# Side-chain replacements in a nanobody designed against YhbY

A helical glutamate sits at the heart of this site on YhbY, a gammaproteobacterial RNA-binding protein involved in ribosome assembly. Four residues of the starting design, a 117-residue nanobody, converge on it.

Target sequence: MSKYTNKQIRHLRSLAHERKPVVIIGDKGLTQGVVDEIKNALEIHELIKVKIRTEEREDRNEMINLITQRTGSTQVQLVGHIVTLFKRSKEAKIPLPKS

Starting nanobody: QWQLVESGGGLVQAGGSLRLSCTASGFTLSNFILGWYRQTAGNEREWVAFILRRGITFYADSVKGRFTISRDNAKNTVYLQMNSLKPEDTAVYYCAANKIGTRDESWGQGTPVTVSS

Structure prediction before any mutation:
Amino acid sequence: MSKYTNKQIRHLRSLAHERKPVVIIGDKGLTQGVVDEIKNALEIHELIKVKIRTEEREDRNEMINLITQRTGSTQVQLVGHIVTLFKRSKEAKIPLPKS
Amino acid sequence: QWQLVESGGGLVQAGGSLRLSCTASGFTLSNFILGWYRQTAGNEREWVAFILRRGITFYADSVKGRFTISRDNAKNTVYLQMNSLKPEDTAVYYCAANKIGTRDESWGQGTPVTVSS
Repeated sequence: MSKYTNKQIRHLRSLAHERKPVVIIGDKGLTQGVVDEIKNALEIHELIKVKIRTEEREDRNEMINLITQRTGSTQVQLVGHIVTLFKRSKEAKIPLPKS
Repeated sequence: QWQLVESGGGLVQAGGSLRLSCTASGFTLSNFILGWYRQTAGNEREWVAFILRRGITFYADSVKGRFTISRDNAKNTVYLQMNSLKPEDTAVYYCAANKIGTRDESWGQGTPVTVSS
């Protein structure tokens, strides 16, 4: 269940448009080091892209489910192999539009 | 009633092996991402291993190469084979099931594992 409105999600997608992936998950999968890297990137940037190099979309979606659960983030978008994740940091750096 | 029941824990000497099992009743595990967590007294649960529906596995760095997670959908069971056990592996081990599309996890009651030196 998304905790953000459609307007807020569209705003986040717009901000993410030109960003490049900051984390790549390769064939070795989701390691603790990768989870920690994603957590740190979310705290710094709040809105990040992660490239997931799995072959099957079903596995990619399941991995994203684990990632959001383990990092406390929200999936904003998935385009091909690149998922956009958002988590408000303690500093609340990215303002969200009101609904 | 939905239940997850772990078994296979116990006392073992360092260097030994144990195989943990977790069986579901009241629901089928085939539609779930499955995992094992462990917890020592006074600490938060830490993840150990996960397995996706199609069999892709992930491991904590501390257990990689020593532990193997597997699933048997026909027996409605997830396993954790623990080899080359160390005293720091001492914990209560919990199985967990994550239904696709939710953030909620179902947990078992836990099975204690003690590794003596």

That glutamate, target E62, forms an acidic patch with E56, E58 and D59. Further along the target helix lie the nonpolar M63 and L66 and the polar N65, T68 and Q69. Numbering is sequential along each chain, with no antibody scheme.

All structures, and all effects of a change on binding, are computed rather than measured. Each round modifies the parent, meaning the best design so far.

## Round 1

Predicted affinity for F to L at position 58: a decline from the parent. In the binder's CDR2 loop, F58 rests against target G29, L30, M63 and L66, bridging a loop and a helix. The leucine variant has no reliable bound model, suggesting that a smaller aliphatic group cannot fill the ring's place.

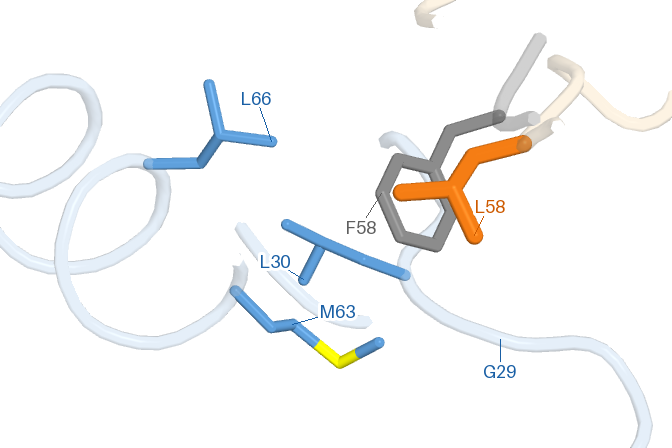
F to L at position 58, with the old side chain gray, the new one orange and target G29, L30, M63 and L66 blue. The close-ups each come from a single predicted structure, whose polar contacts are dashed; the text follows the consensus of the predictions, so the two can differ.

## Round 2

With N to Q at position 98 and T to H at position 102, the target is expected to find the binder an essentially unchanged partner. In CDR3, position 98 trades a hydrogen bond to target Q69 for packing against it, while position 102 loses a marginal contact with target N65. Neither replacement is kept.

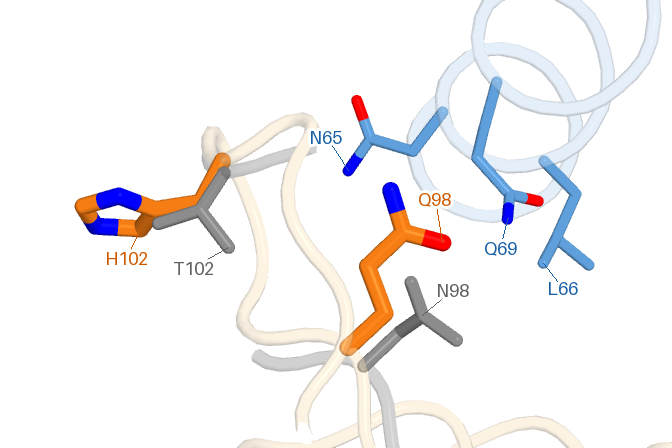
N to Q at position 98 and T to H at position 102, with target N65, L66 and Q69.

## Round 3

With K to D at position 99 and I to V at position 100, the modelled interaction gains strength over the parent. Position 99 only grazes target N65, before and after. Binder V100 preserves the packing on target E62 and adds a backbone hydrogen bond to N65, which binder R103 now also packs against and hydrogen-bonds.

The smaller valine may let CDR3 settle closer to the helix, although the charge reversal at position 99 could also contribute. Both replacements carry forward.

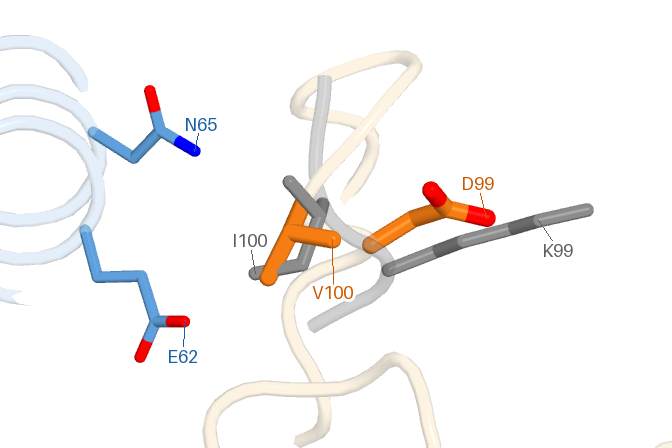
I to V at position 100 and K to D at position 99, with target E62 and N65.

## Round 4

Following L to R at position 52 and R to K at position 53, the binder is predicted to bind far less tightly. Parent L52 lies against target D59 and E62, while parent R53 forms salt bridges with target E58 and E62. The variant cannot be placed with confidence, so extra positive charge appears insufficient in itself, even facing an acidic patch.

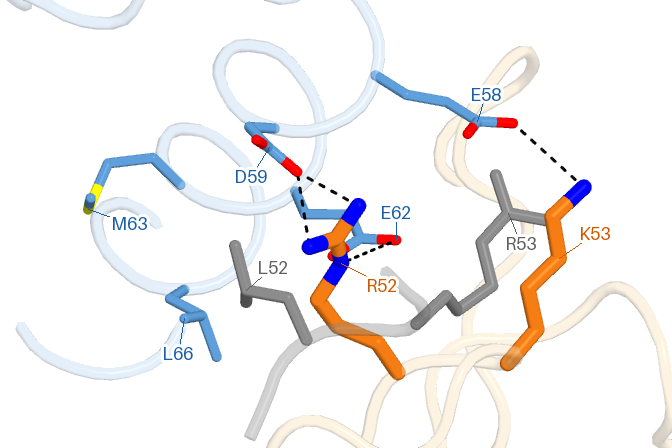
L to R at position 52 and R to K at position 53, with target E58, D59, E62, M63 and L66.

## Round 5

In the variant with F to L at position 58 and N to L at position 98, predicted recognition is much poorer. Parent F58 contacts target G29 and M63, and parent N98 skims target N65 and Q69. No dependable complex emerges. Losing the ring probably contributes, as in round 1, but the two effects are not separated here.

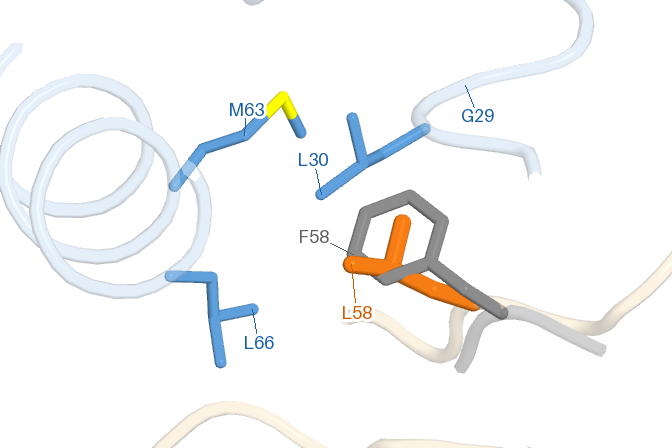
F to L at position 58, with target G29, L30, M63 and L66.

## Round 6

Computed affinity for R to T at position 103: a decline from the parent. Binder R103 packs against target N65 and hydrogen-bonds to N65 and Q75. Threonine makes only a backbone hydrogen bond to target Q69, suggesting that its short, branched side chain leaves N65 uncovered.

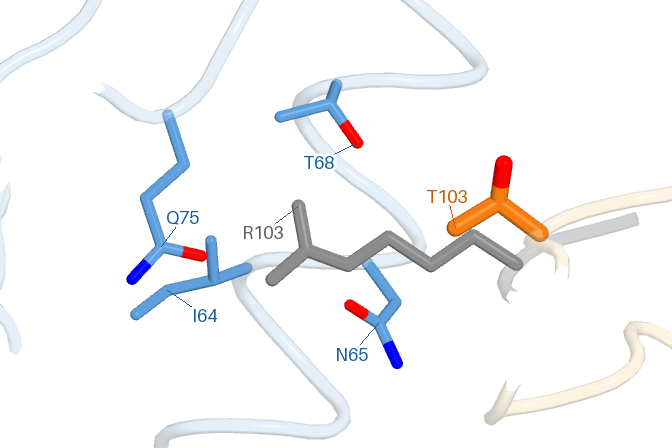
R to T at position 103, with target I64, N65, T68 and Q75.

## Round 7

With I to P at position 56 and V to N at position 100, the target is expected to find a far looser partner. Parent I56 touches target D59, and parent V100 engages target E62 and N65. The variant's placement is uncertain. Proline may distort CDR2, or polar asparagine may pack poorly where valine and isoleucine both fit.

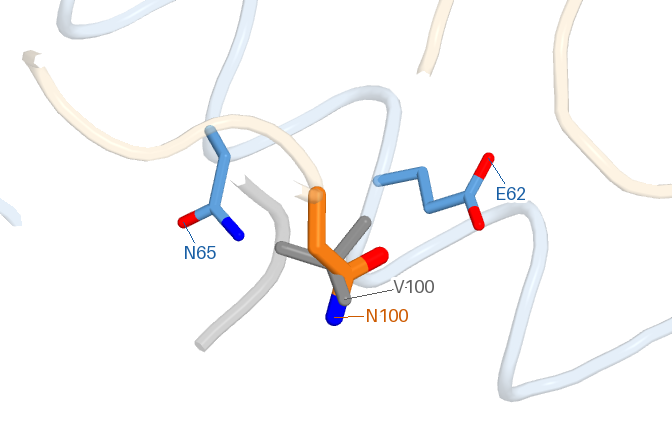
V to N at position 100, with target E62 and N65.

## Round 8

With L to N at position 52, the modelled interaction loses much of the parent's strength. Binder L52 packs against target D59 and E62, whereas the variant finds no convincing bound arrangement. Asparagine is similar in size but polar, which suggests that this position needs nonpolar contact with the carbon portions of those acidic residues.

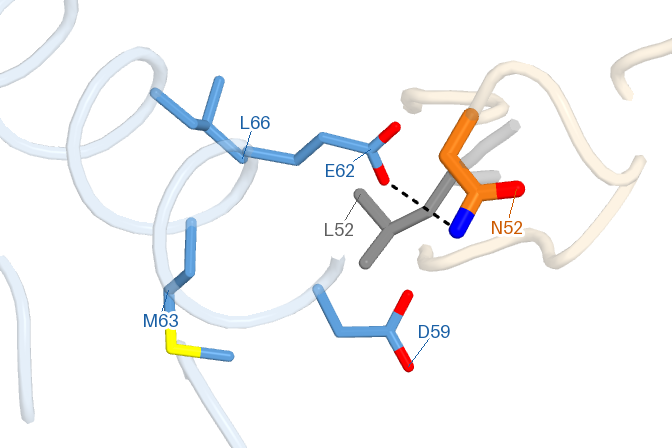
L to N at position 52, with target D59, E62, M63 and L66.

## Round 9

Following R to Y at both positions 53 and 54, the binder is predicted to hold the target far less tightly. Parent R53 pairs with target E58 and E62. Parent R54 pairs with target D59 and lies along E56 and E58. Neutral tyrosines cannot make these salt bridges, which may be why no reliable complex is found.

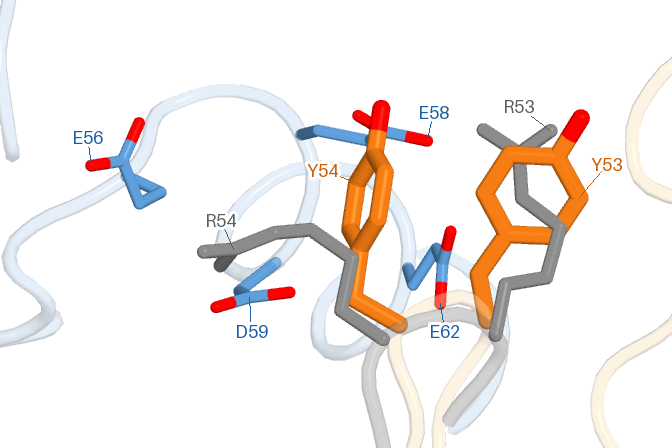
R to Y at positions 53 and 54, overlaid on the parent's pose, with target E56, E58, D59 and E62.

## Round 10

In the variant with L to V at position 52, computed recognition is much poorer. The parent's contacts with target D59 and E62 give way to an uncertain binding geometry. Valine is nonpolar but shorter and branched nearer the backbone, so leucine's reach and shape probably matter as well as its hydrophobicity.

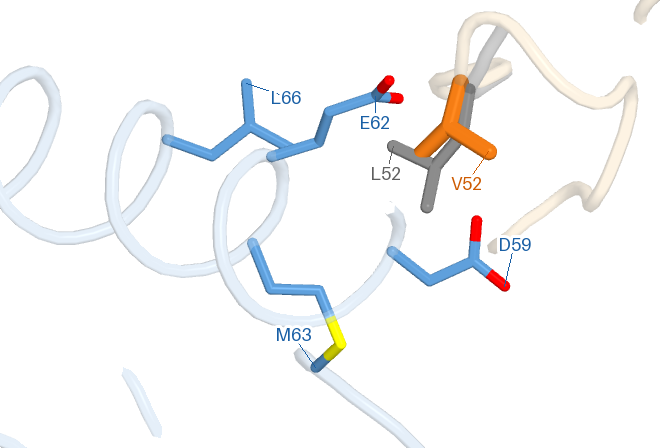
L to V at position 52, overlaid on the parent's pose, with target D59, E62, M63 and L66.

## Round 11

Predicted affinity for R to H at position 53 and R to A at position 54: a steep decline from the parent. The arginines that bridge to target E58, D59 and E62 are gone, and the variant cannot be reliably positioned. Smaller, largely neutral residues fare like the bulky tyrosines, pointing to lost charge and reach as a shared cause.

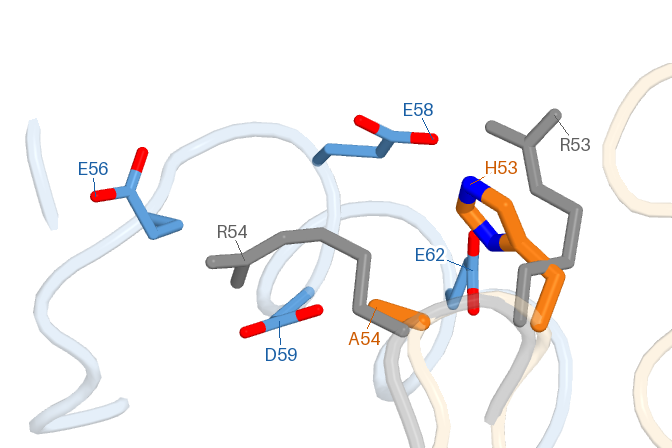
R to H at position 53 and R to A at position 54, overlaid on the parent's pose, with target E56, E58, D59 and E62.

## Round 12

If R to N at position 53 is introduced, the target is expected to find a looser partner. Asparagine keeps the backbone hydrogen bond to target E62 and hydrogen-bonds to E58, but loses both salt bridges and the packing on E62. In the binder's framework, Y37 also stops packing against target R70, and W47 against target L30. A neutral hydrogen bond seems only a partial substitute for charge pairing.

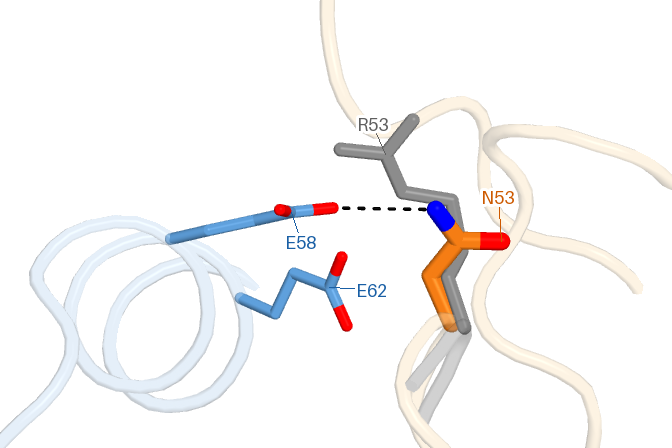
R to N at position 53, with target E58 and E62.

## Round 13

With R to H at position 54 and R to I at position 103, the modelled interaction weakens greatly against the parent. One replacement removes the arginine paired with target D59, and the other removes the hydrogen-bond donor to target N65 and Q75. No trustworthy bound structure results, and either loss could be responsible.

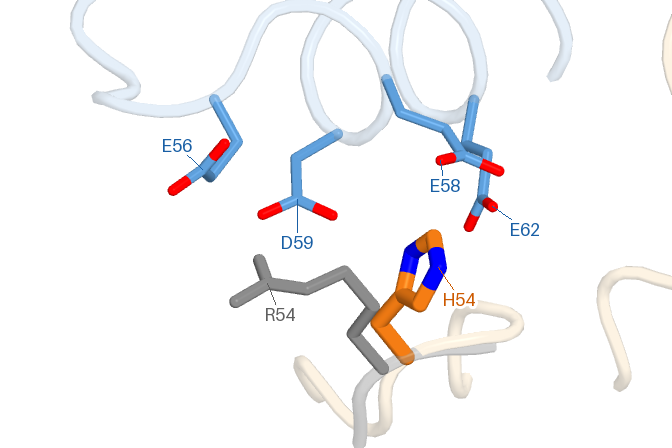
R to H at position 54, with target E56, E58, D59 and E62.

## Round 14

Following T to A at position 28 and N to L at position 98, the binder is predicted to bind less tightly. Position 28, in CDR1, has no stable target contact in either form. Binder L98 packs against target L66 and Q69, where asparagine made only glancing contacts, while binder R103 gains a hydrogen bond to target T68 but stops packing on N65. That loss may outweigh the gains, though an indirect effect of position 28 remains possible.

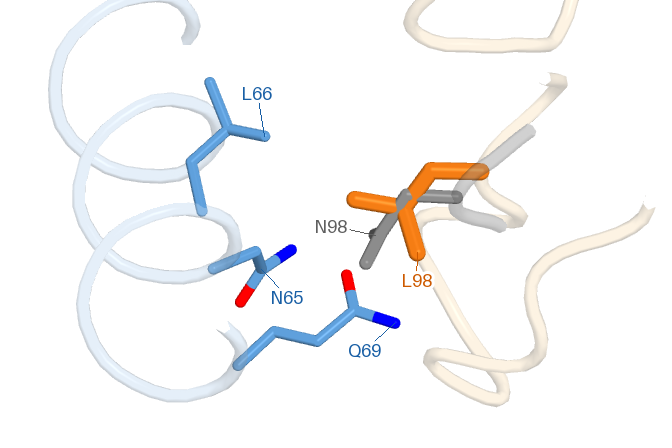
N to L at position 98, with target N65, L66 and Q69.

## Round 15

In the variant with I to K at position 56 and D to E at position 104, predicted recognition is better. Lysine only brushes target D59, against which isoleucine packed, and position 104 has no stable target contact before or after. Binder R54 gains a salt bridge to target E56, while binder Y37 loses its packing on target R70.

Added positive charge near the acidic patch may help, but neither replacement is tested alone. Both carry forward.

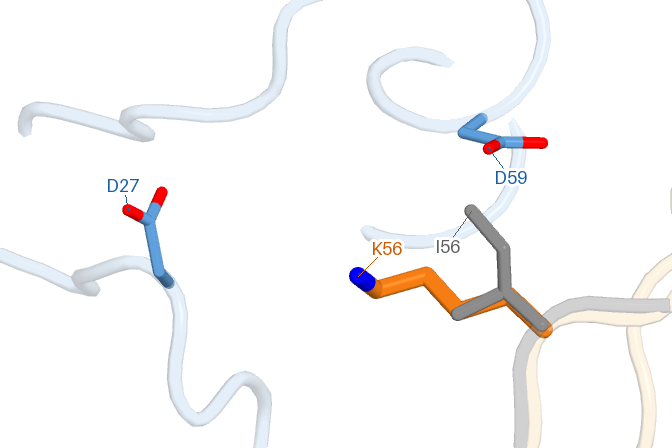
I to K at position 56, with target D27 and D59.

## Round 16

Computed affinity for L to Y at position 52 and R to Q at position 103: a large decline from the parent. Parent L52 contacts target D59 and E62, and parent R103 contacts target N65 and Q75. The variant has no well-defined placement. Tyrosine may be too bulky for the sensitive position 52, although glutamine may share the blame.

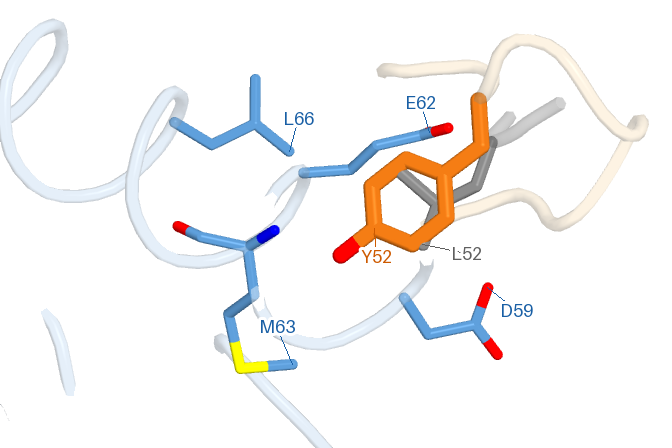
L to Y at position 52, with target D59, E62, M63 and L66.

## Round 17

With R to N at position 103, the modelled interaction gains strength over the parent. Asparagine gives up the hydrogen bond to target Q75, keeps the packing on N65, and adds a hydrogen bond to T68 and a backbone hydrogen bond to Q69. Threonine, in an earlier parent, made only the last of these, so engaging N65 and T68 together plausibly explains the difference. The replacement is kept.

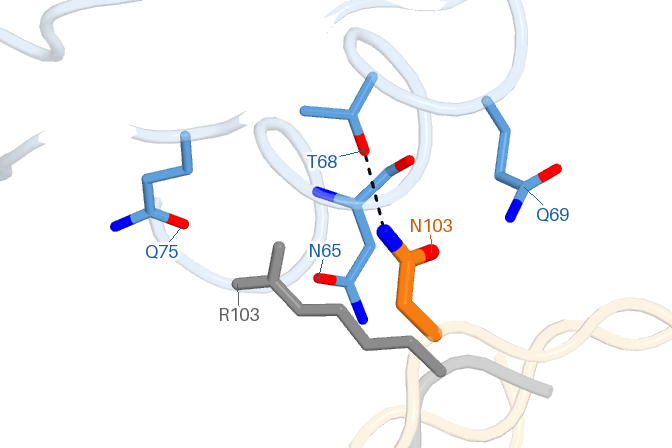
R to N at position 103, with target N65, T68, Q69 and Q75.

## What the target wants from a binder

The best design is that of round 17, predicted to bind far better than the start. It combines I to K at position 56, K to D at position 99, I to V at position 100, R to N at position 103 and D to E at position 104.

Final nanobody: QWQLVESGGGLVQAGGSLRLSCTASGFTLSNFILGWYRQTAGNEREWVAFILRRGKTFYADSVKGRFTISRDNAKNTVYLQMNSLKPEDTAVYYCAANDVGTNEESWGQGTPVTVSS

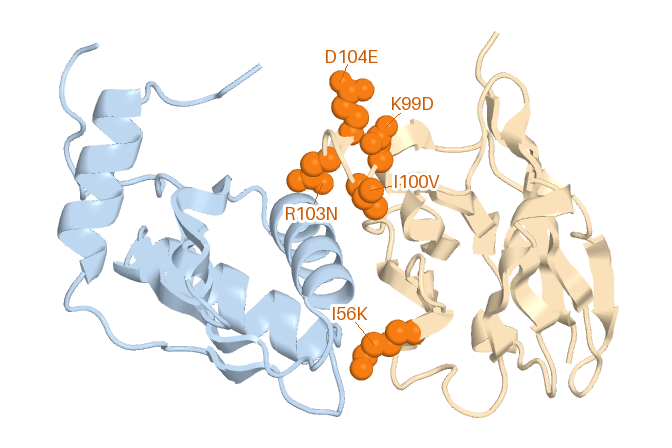
The final complex, with the target pale blue, the binder pale orange and side chains that differ from the start as orange spheres.

In CDR2, the predictions favor arginines at positions 53 and 54, which between them pair with target E56, E58, D59 and E62, although only position 53 is tested alone. They also favor leucine at position 52, against target D59 and E62, and phenylalanine at position 58, against target G29 and M63. Lysine is accommodated at position 56, beside the acidic patch.

In CDR3, they favor compact residues that engage target N65: valine at position 100 and asparagine at positions 98 and 103, with glutamine apparently tolerated at position 98. Several untested binder residues complete the modelled interface. I33 and F50 cover target L66, W47 meets target T31 and Q32, and Y37 and E105 hold target R70.

The predictions disfavor neutralizing the CDR2 arginines, changing the shape or polarity of binder L52, trading the ring of binder F58 for leucine, and CDR3 changes that give up packing on target N65.